User: The target is a type IV secretion system protein, possibly just one domain of it, and the binder is a nanobody.

Target: MPAAVAGLLSVVAERGGACLVAGPRGAGKTTTLGALLWELPHEVRTILIEDTPELPAASLQSDGRDVQALRTASGDGPSVNATEALRTALRLGEGALAVGEVRGEEASVLYEAMRVGGGDGAVLGTIHGNGPNAVQERLVSDLGVPVQSFAVTDLVVTLAPPTSEHGRGIASIAEIVSHSDDVTFEMLYERNGSTATATGRLERGNSRLVESLAAPGESYAEVLDAIETRTEQFEESVAVKTRGNEPHTDEVQP

Starting nanobody: DVQLQESGGGSVQAGGSLTLSCTASGLRFGYYSYGWYRQAPGKERELIATIISPTSTKYKDSVQGRFIITRDNTGDNTKSTVTLQMNRLKPEDTAVYYCNTYRYRNKEETWGQGTRVTVSS

Predicted complex (target, then binder):
Amino acid sequence: MPAAVAGLLSVVAERGGACLVAGPRGAGKTTTLGALLWELPHEVRTILIEDTPELPAASLQSDGRDVQALRTASGDGPSVNATEALRTALRLGEGALAVGEVRGEEASVLYEAMRVGGGDGAVLGTIHGNGPNAVQERLVSDLGVPVQSFAVTDLVVTLAPPTSEHGRGIASIAEIVSHSDDVTFEMLYERNGSTATATGRLERGNSRLVESLAAPGESYAEVLDAIETRTEQFEESVAVKTRGNEPHTDEVQP
Amino acid sequence: DVQLQESGGGSVQAGGSLTLSCTASGLRFGYYSYGWYRQAPGKERELIATIISPTSTKYKDSVQGRFIITRDNTGDNTKSTVTLQMNRLKPEDTAVYYCNTYRYRNKEETWGQGTRVTVSS
Repeated sequence: MPAAVAGLLSVVAERGGACLVAGPRGAGKTTTLGALLWELPHEVRTILIEDTPELPAASLQSDGRDVQALRTASGDGPSVNATEALRTALRLGEGALAVGEVRGEEASVLYEAMRVGGGDGAVLGTIHGNGPNAVQERLVSDLGVPVQSFAVTDLVVTLAPPTSEHGRGIASIAEIVSHSDDVTFEMLYERNGSTATATGRLERGNSRLVESLAAPGESYAEVLDAIETRTEQFEESVAVKTRGNEPHTDEVQP
Repeated sequence: DVQLQESGGGSVQAGGSLTLSCTASGLRFGYYSYGWYRQAPGKERELIATIISPTSTKYKDSVQGRFIITRDNTGDNTKSTVTLQMNRLKPEDTAVYYCNTYRYRNKEETWGQGTRVTVSS
């Protein structure tokens, strides 16, 4: 993941944005969602909803974070379905919400809660779909989410599978721009070869997402500065790790 | 719902210091920014200090270096105390001071009732 993309997603997660990670099976959606959970403010309570425990709940809890995992199942034994788990999370008034995969009736409940402001923090999830148009079709056409509810989504991050021409990675990052009865997708990042590169929409001052992330008294440019600051922190972290991981030394020892 | 109560206002001579306190209760486990505004007689309310995120603050130029906003959230995420330390006060700082919270998710602002600060020459 490019440091600039990580910086953007970190600020979105920190400021309570709604983000879907999309892609086919094996594209790395759950891994990407797990990384985003680490970007949530440490003080924010997070409810994880998943049927198979793949997200790093135990690691986050060991870091002192208030994380509660609700496991769903369609099997025998004491469990709840995804819709019931989600309603429980919303009644508790929890800060951030992460849904391991959005695929059924819970989509309508999730989006209705997001539209009326039921959750206070970030809403993160994965969904099958090759790009934002496929995600819209699945949520709106297949699962019955109203377009106006879907429009509350801030970002669709689309992942490319390992079998793609340039391998696994970010294929695109789109923001959603709503119109009276429809939405359009405006790209913030697009894949150029093996790497996602900025389209310029952020830098030109045109991002509706950046506008929406601003606190009272904060300018568009200051939100971009916050993203750049986080980007630099990711770049510094990589540089320190590379310097400490010289191949002739410690990592090869059992 | 969120409730804010300011305290610490009063009268002080120019050059003095005051500490304003804002107790926020009924916070959800969510994302908020916190601010102090002031309204001088005959003027519009103005934003003077903001905690934008746990790592970012912003000040109006007229108070930069003299005022310090801090937040103390020890152990109970439904409550928070936001403090404005005001140093080297000037007569121009005379105003009613208001605490504000902003909830990012639904863009909802909540305001306190205000606390009066008078700085005499």

Where is the site?

Reply: It spans the target's helices and loops around Arg15, Glu43, Asp120 and Ala215. All three of the nanobody's binding loops, CDR1 to CDR3, reach it, and framework Arg71 pairs with target Glu43. Numbering is sequential along each chain, not by an antibody scheme. Every structure and outcome here is a computed prediction, untested by experiment.

User: Each round is compared with the working design, the best so far. What comes of changing the nanobody's phenylalanine 29 to glutamate and arginine 105 to histidine?

Reply: Predicted binding is much weaker. Phe29 in CDR1 rests against target Arg45, and Arg105 in CDR3 touches target Asp120 and hydrogen-bonds to the Gly16 backbone. The variant has no reliable placement, and either replacement could be responsible. The starting design stays.

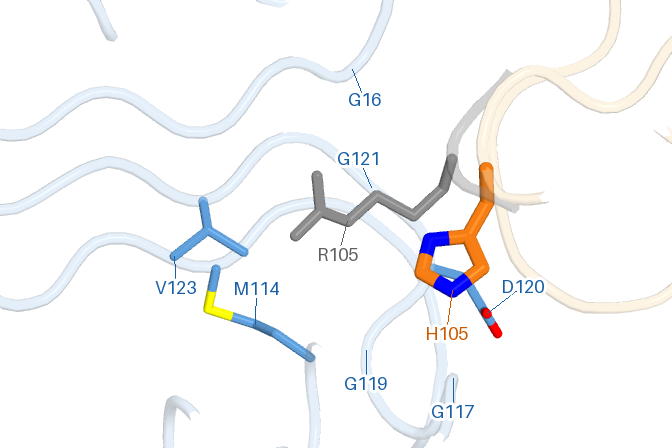
Arginine 105 to histidine near target Gly16 and Asp120, with the old side chain gray, the new one orange and target residues blue. Here and below, any dashes link polar atoms that lie close in one sampled model; the text counts only contacts that most of the models share.

User: What about serine 53 to glycine, in CDR2?

Reply: Predicted binding is about the same. Ser53 only grazes target Glu14, and glycine makes no lasting contact. The nanobody shifts, with its Phe29 trading target Arg45 for Leu90, but without benefit, so serine stays.

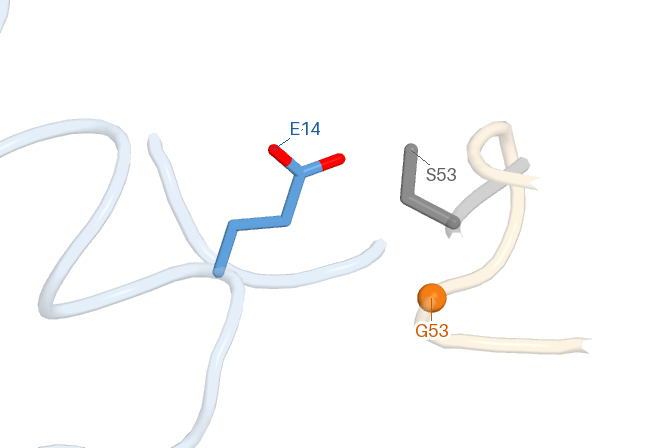
Serine 53 to glycine beside target Glu14.

User: And phenylalanine 29 to alanine?

Reply: There is no clear predicted change. The contact with target Arg45 and a backbone hydrogen bond to Gly95 go, while alanine settles against Glu94. The ring seems dispensable, though the working design keeps it.

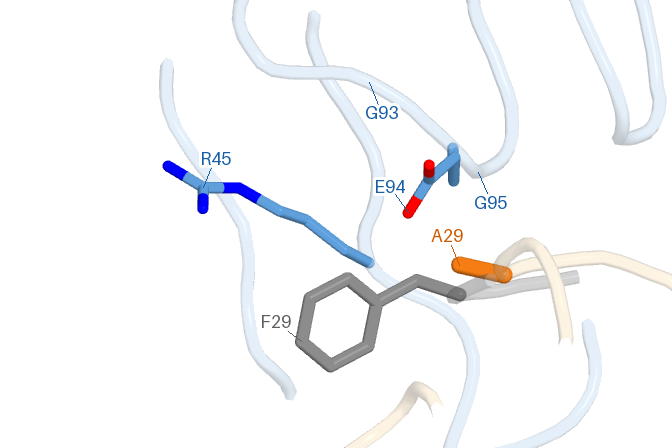
Phenylalanine 29 to alanine near target Arg45, Glu94 and Gly95.

User: How does phenylalanine 29 to histidine fare with isoleucine 52 to threonine?

Reply: The pair brings a large predicted loss and is dropped. Ile52 in CDR2 normally lies against target Ala215 and Glu218, but the variant finds no convincing position. Both replacements make a hydrophobic side chain more polar, and their effects cannot be separated.

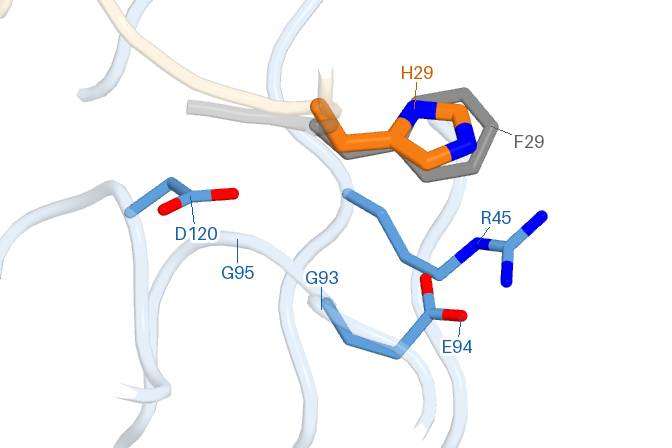
Phenylalanine 29 to histidine near target Arg45, Gly95 and Asp120.

User: What does tyrosine 32 to histidine do in CDR1?

Reply: Predicted binding is much stronger, and this becomes the working design. Either ring only brushes target Asp120, so direct contact does not explain it. Nearby, nanobody Phe29 moves from target Arg45 and Gly95 to Glu43, Tyr31 reaches target Asp120, and Arg105 hydrogen-bonds to the target's Gly121 backbone. The smaller ring may let the loops seat differently.

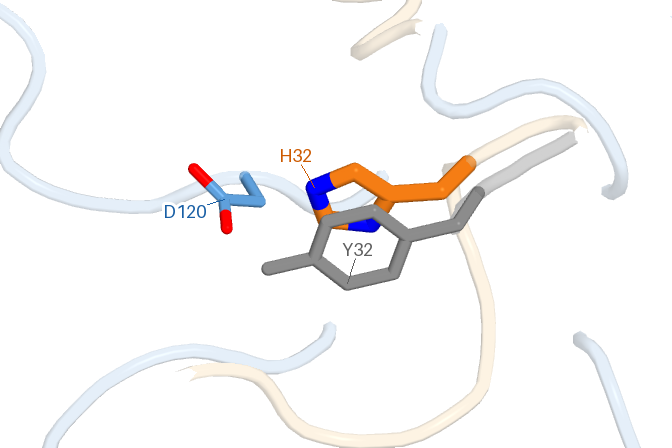
Tyrosine 32 to histidine beside target Asp120.

User: And serine 56 to arginine, in CDR2?

Reply: That is a predicted gain, and it is carried forward. Serine has no persistent contact, whereas the long, positive arginine forms a salt bridge with target Asp225 and lies against Ala226. This apparently outweighs having the target's positive Arg15 nearby.

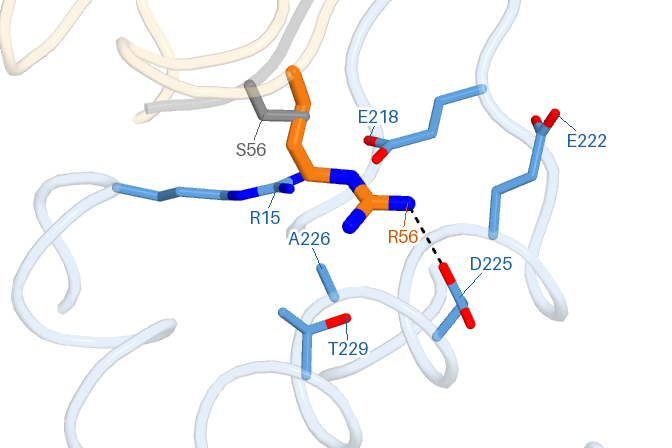
Serine 56 to arginine near target Arg15, Asp225 and Ala226.

User: What happens with tyrosine 104 to phenylalanine, in CDR3?

Reply: Predicted binding holds level, so tyrosine remains. Both rings sit against target Arg15, Leu213 and Ala215, suggesting that the hydroxyl adds little.

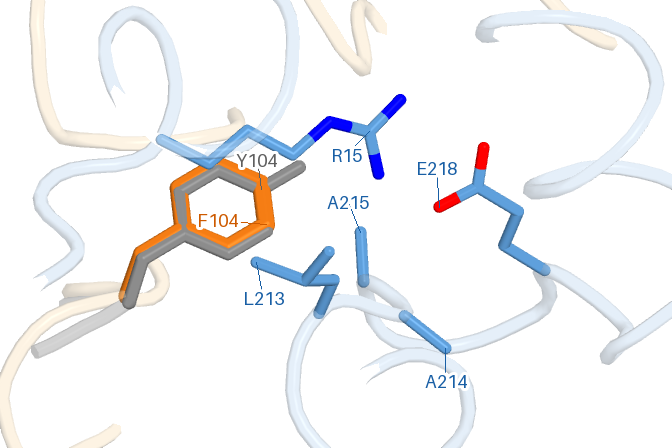
Tyrosine 104 to phenylalanine among target Arg15, Leu213 and Ala215.

User: How about arginine 28 to asparagine, in CDR1?

Reply: It yields neither a predicted gain nor a loss, and is not kept. Arginine touches target Val44 and Glu94 and hydrogen-bonds to the latter's backbone, but sits near the like-charged Arg45. Asparagine merely skims Glu94 and Asp120. Lost contact and relieved repulsion may cancel.

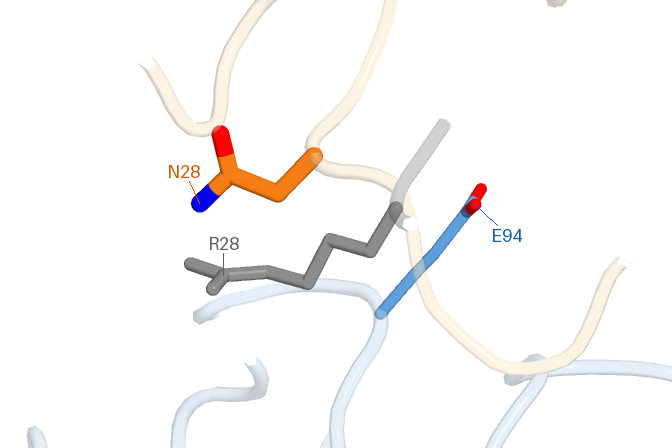
Arginine 28 to asparagine beside target Glu94, with the old binder laid onto the new pose.

User: And arginine 103 to tyrosine, in CDR3?

Reply: Predicted binding is weaker, so arginine stays. It makes a salt bridge with target Asp120, which the neutral tyrosine hardly reaches, and nanobody His32 loses contact with that aspartate too. Positive charge probably matters here.

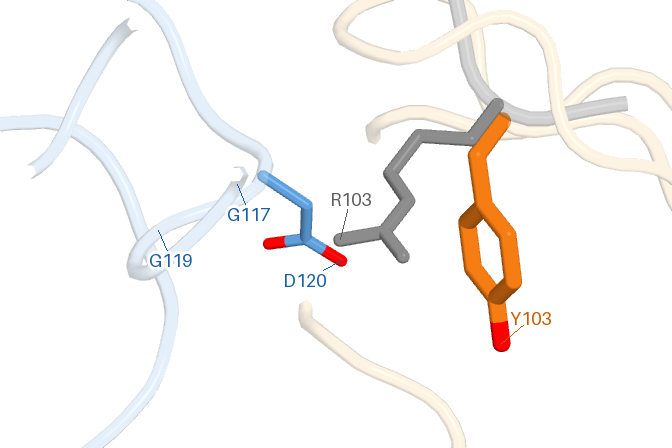
Arginine 103 to tyrosine near target Gly119 and Asp120.

User: What of glycine 30 to asparagine together with serine 53 to alanine?

Reply: The result is a predicted loss, and neither is adopted. In CDR1, Gly30 hydrogen-bonds to target Glu43 through its backbone; asparagine also bonds to Glu43 and adds contact with Pro41. Ala53 lightly touches target Glu14 and Arg15. These contacts do not account for the loss or single out either replacement.

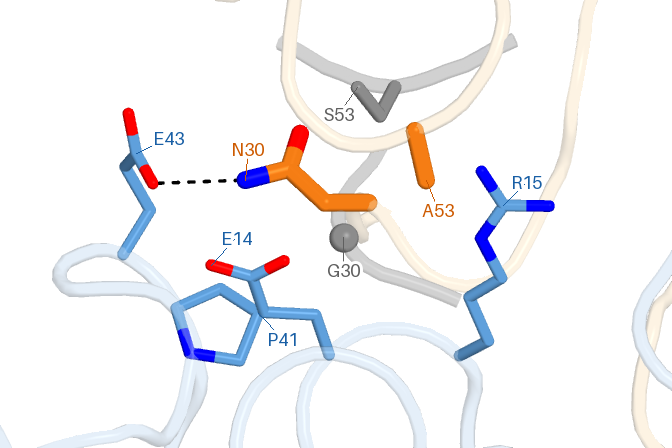
Glycine 30 to asparagine and serine 53 to alanine, with target Glu14, Arg15, Pro41 and Glu43.

User: And leucine 27 to isoleucine with glycine 30 to aspartate?

Reply: Predicted binding barely moves, leaving the working design as it is. Neither residue at CDR1 position 27 engages the target steadily. Asp30 loses the backbone hydrogen bond and puts a negative charge beside target Glu43. A new bond from nanobody Arg103 to the target's Gly119 backbone may compensate.

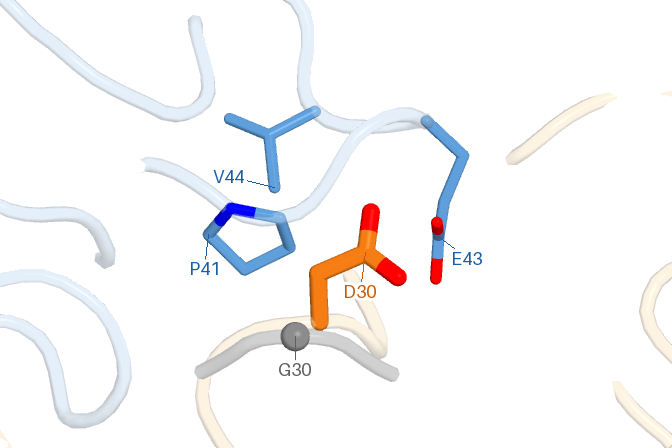
Glycine 30 to aspartate near target Pro41, Glu43 and Val44.

User: What follows from tyrosine 104 to serine?

Reply: A large predicted loss follows, so tyrosine is retained. Serine is too short to cover target Arg15, Leu213 and Ala215, and only grazes Arg15 and Ser212. Nanobody Arg28, Arg105 and Lys107 also lose contacts. Since phenylalanine is tolerated, the ring's bulk likely steadies the interface.

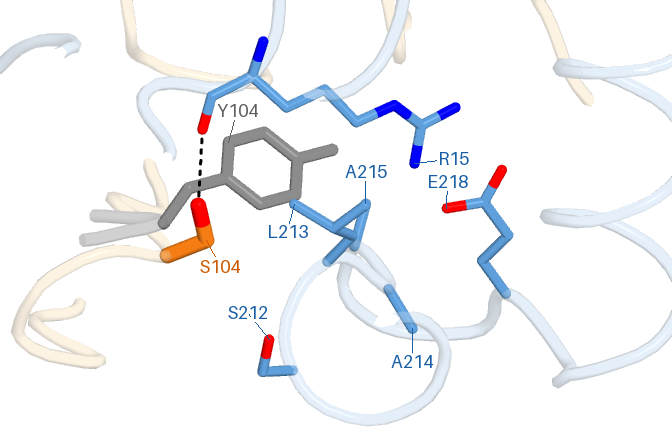
Tyrosine 104 to serine near target Arg15, Ser212, Leu213 and Ala215.

User: How do tyrosine 31 to phenylalanine and serine 53 to threonine do?

Reply: Together they make predicted binding stronger, and both join the working design. Tyr31 in CDR1 occupies a pocket lined by target Gly16, Pro41, Val44, Ala96 and Ala122. Phenylalanine keeps those contacts, gives up Asp120 and adds Arg15, Leu40 and Gly95, plausibly suiting this largely nonpolar lining. Thr53 rests against target Glu14 and Arg15, where serine only brushed Glu14. Nanobody Arg105 also gains a salt bridge with target Asp154. Neither replacement can take sole credit.

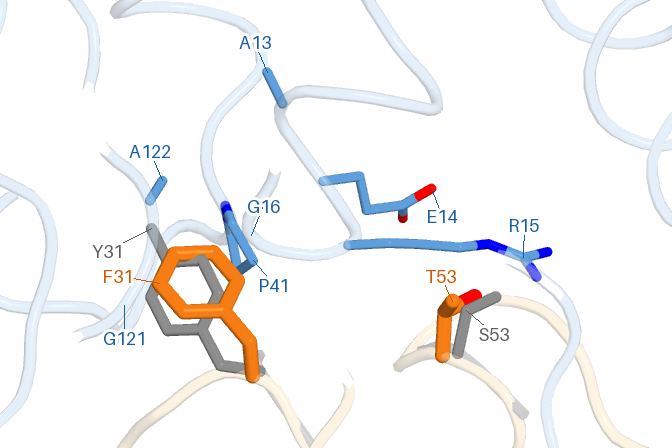
Tyrosine 31 to phenylalanine and serine 53 to threonine, with target Glu14, Arg15, Gly16, Pro41 and Ala122.

User: And tyrosine 102 to histidine, in CDR3?

Reply: Predicted binding is essentially unchanged, and tyrosine stays. Histidine keeps the contact with target Pro216 but loses Ala215, while nanobody Thr53 slips off target Arg15. A smaller ring seems sufficient against the proline.

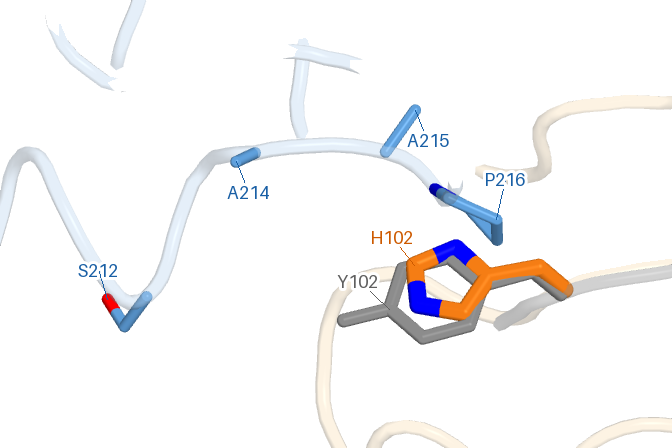
Tyrosine 102 to histidine beside target Ala215 and Pro216.

User: What about isoleucine 52 to threonine with tyrosine 104 to arginine?

Reply: Predicted binding weakens, so both are set aside. Thr52 loses target Glu218 and scarcely touches Ala215. Arg104 keeps target Leu213 and gains a salt bridge with Asp154 and a hydrogen bond to Ser212, but leaves Arg15 and Ala215. Nanobody Phe31 and Thr53 shed contacts too. The new polar bonds apparently fail to repay the lost packing, though either replacement could be the cause.

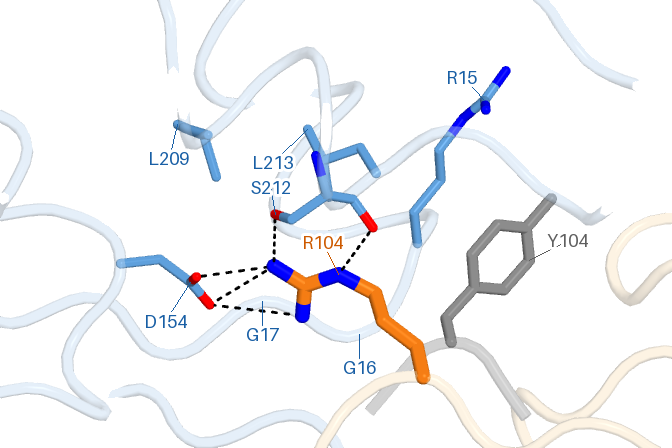
Tyrosine 104 to arginine near target Arg15, Asp154, Ser212 and Leu213.

User: And arginine 105 to glutamate?

Reply: The predicted loss is large, and arginine stays. It pairs with target Asp154, whereas the glutamate variant has no dependable placement. Reversing the charge probably turns attraction into repulsion. The earlier loss involving histidine here also fits a need for positive charge, although that round changes two residues.

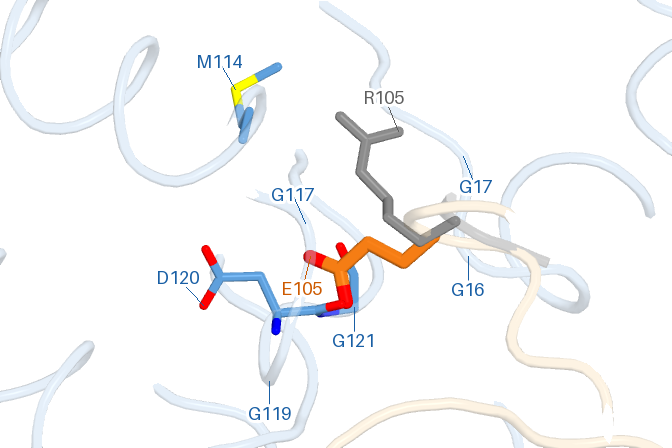
Arginine 105 to glutamate near target Gly16, Met114 and Asp120, with the variant laid onto the earlier design's pose.

User: Which design comes out best overall?

Reply: The one carrying tyrosine 31 to phenylalanine, tyrosine 32 to histidine, serine 53 to threonine and serine 56 to arginine. Its predicted binding is much stronger than the start's, and its interface is modelled with confidence.

Final nanobody: DVQLQESGGGSVQAGGSLTLSCTASGLRFGFHSYGWYRQAPGKERELIATIITPTRTKYKDSVQGRFIITRDNTGDNTKSTVTLQMNRLKPEDTAVYYCNTYRYRNKEETWGQGTRVTVSS

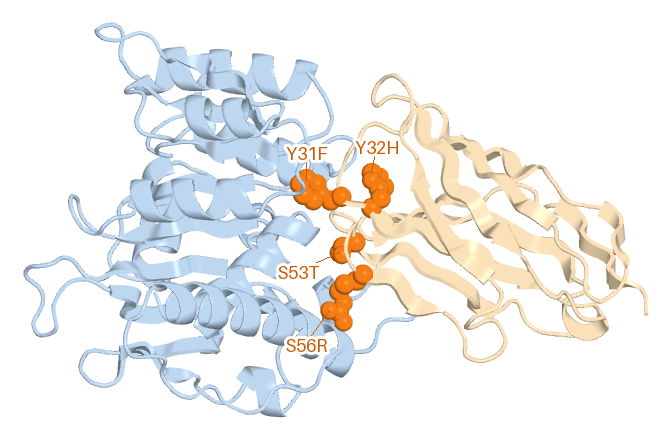
The whole final complex, with the target pale blue, the binder pale orange and side chains that differ from the start as orange spheres.

User: So what does this target want from a binder?

Reply: The predictions favor nonpolar packing supported by positive charges. The binder's position 104 wants an aromatic ring against target Arg15, Leu213 and Ala215. Phe31 fills the pocket by target Pro41 and Val44, and is favored jointly with Thr53. Histidine is preferred to tyrosine at 32, seemingly for indirect reasons.

Arginines at binder positions 56, 103 and 105 meet target acids: Asp225, Glu94 (Asp120 earlier on) and Asp154, respectively. Binder Lys58 and Arg71 also pair with target Glu222 and Glu43, though no round tests them. Positions 28, 29 and 102 each tolerate a smaller side chain.

The predictions argue against a small residue at 104, tyrosine at 103 and negative charge at 105. Isoleucine is the safer choice at 52, though the evidence against threonine comes only from paired replacements.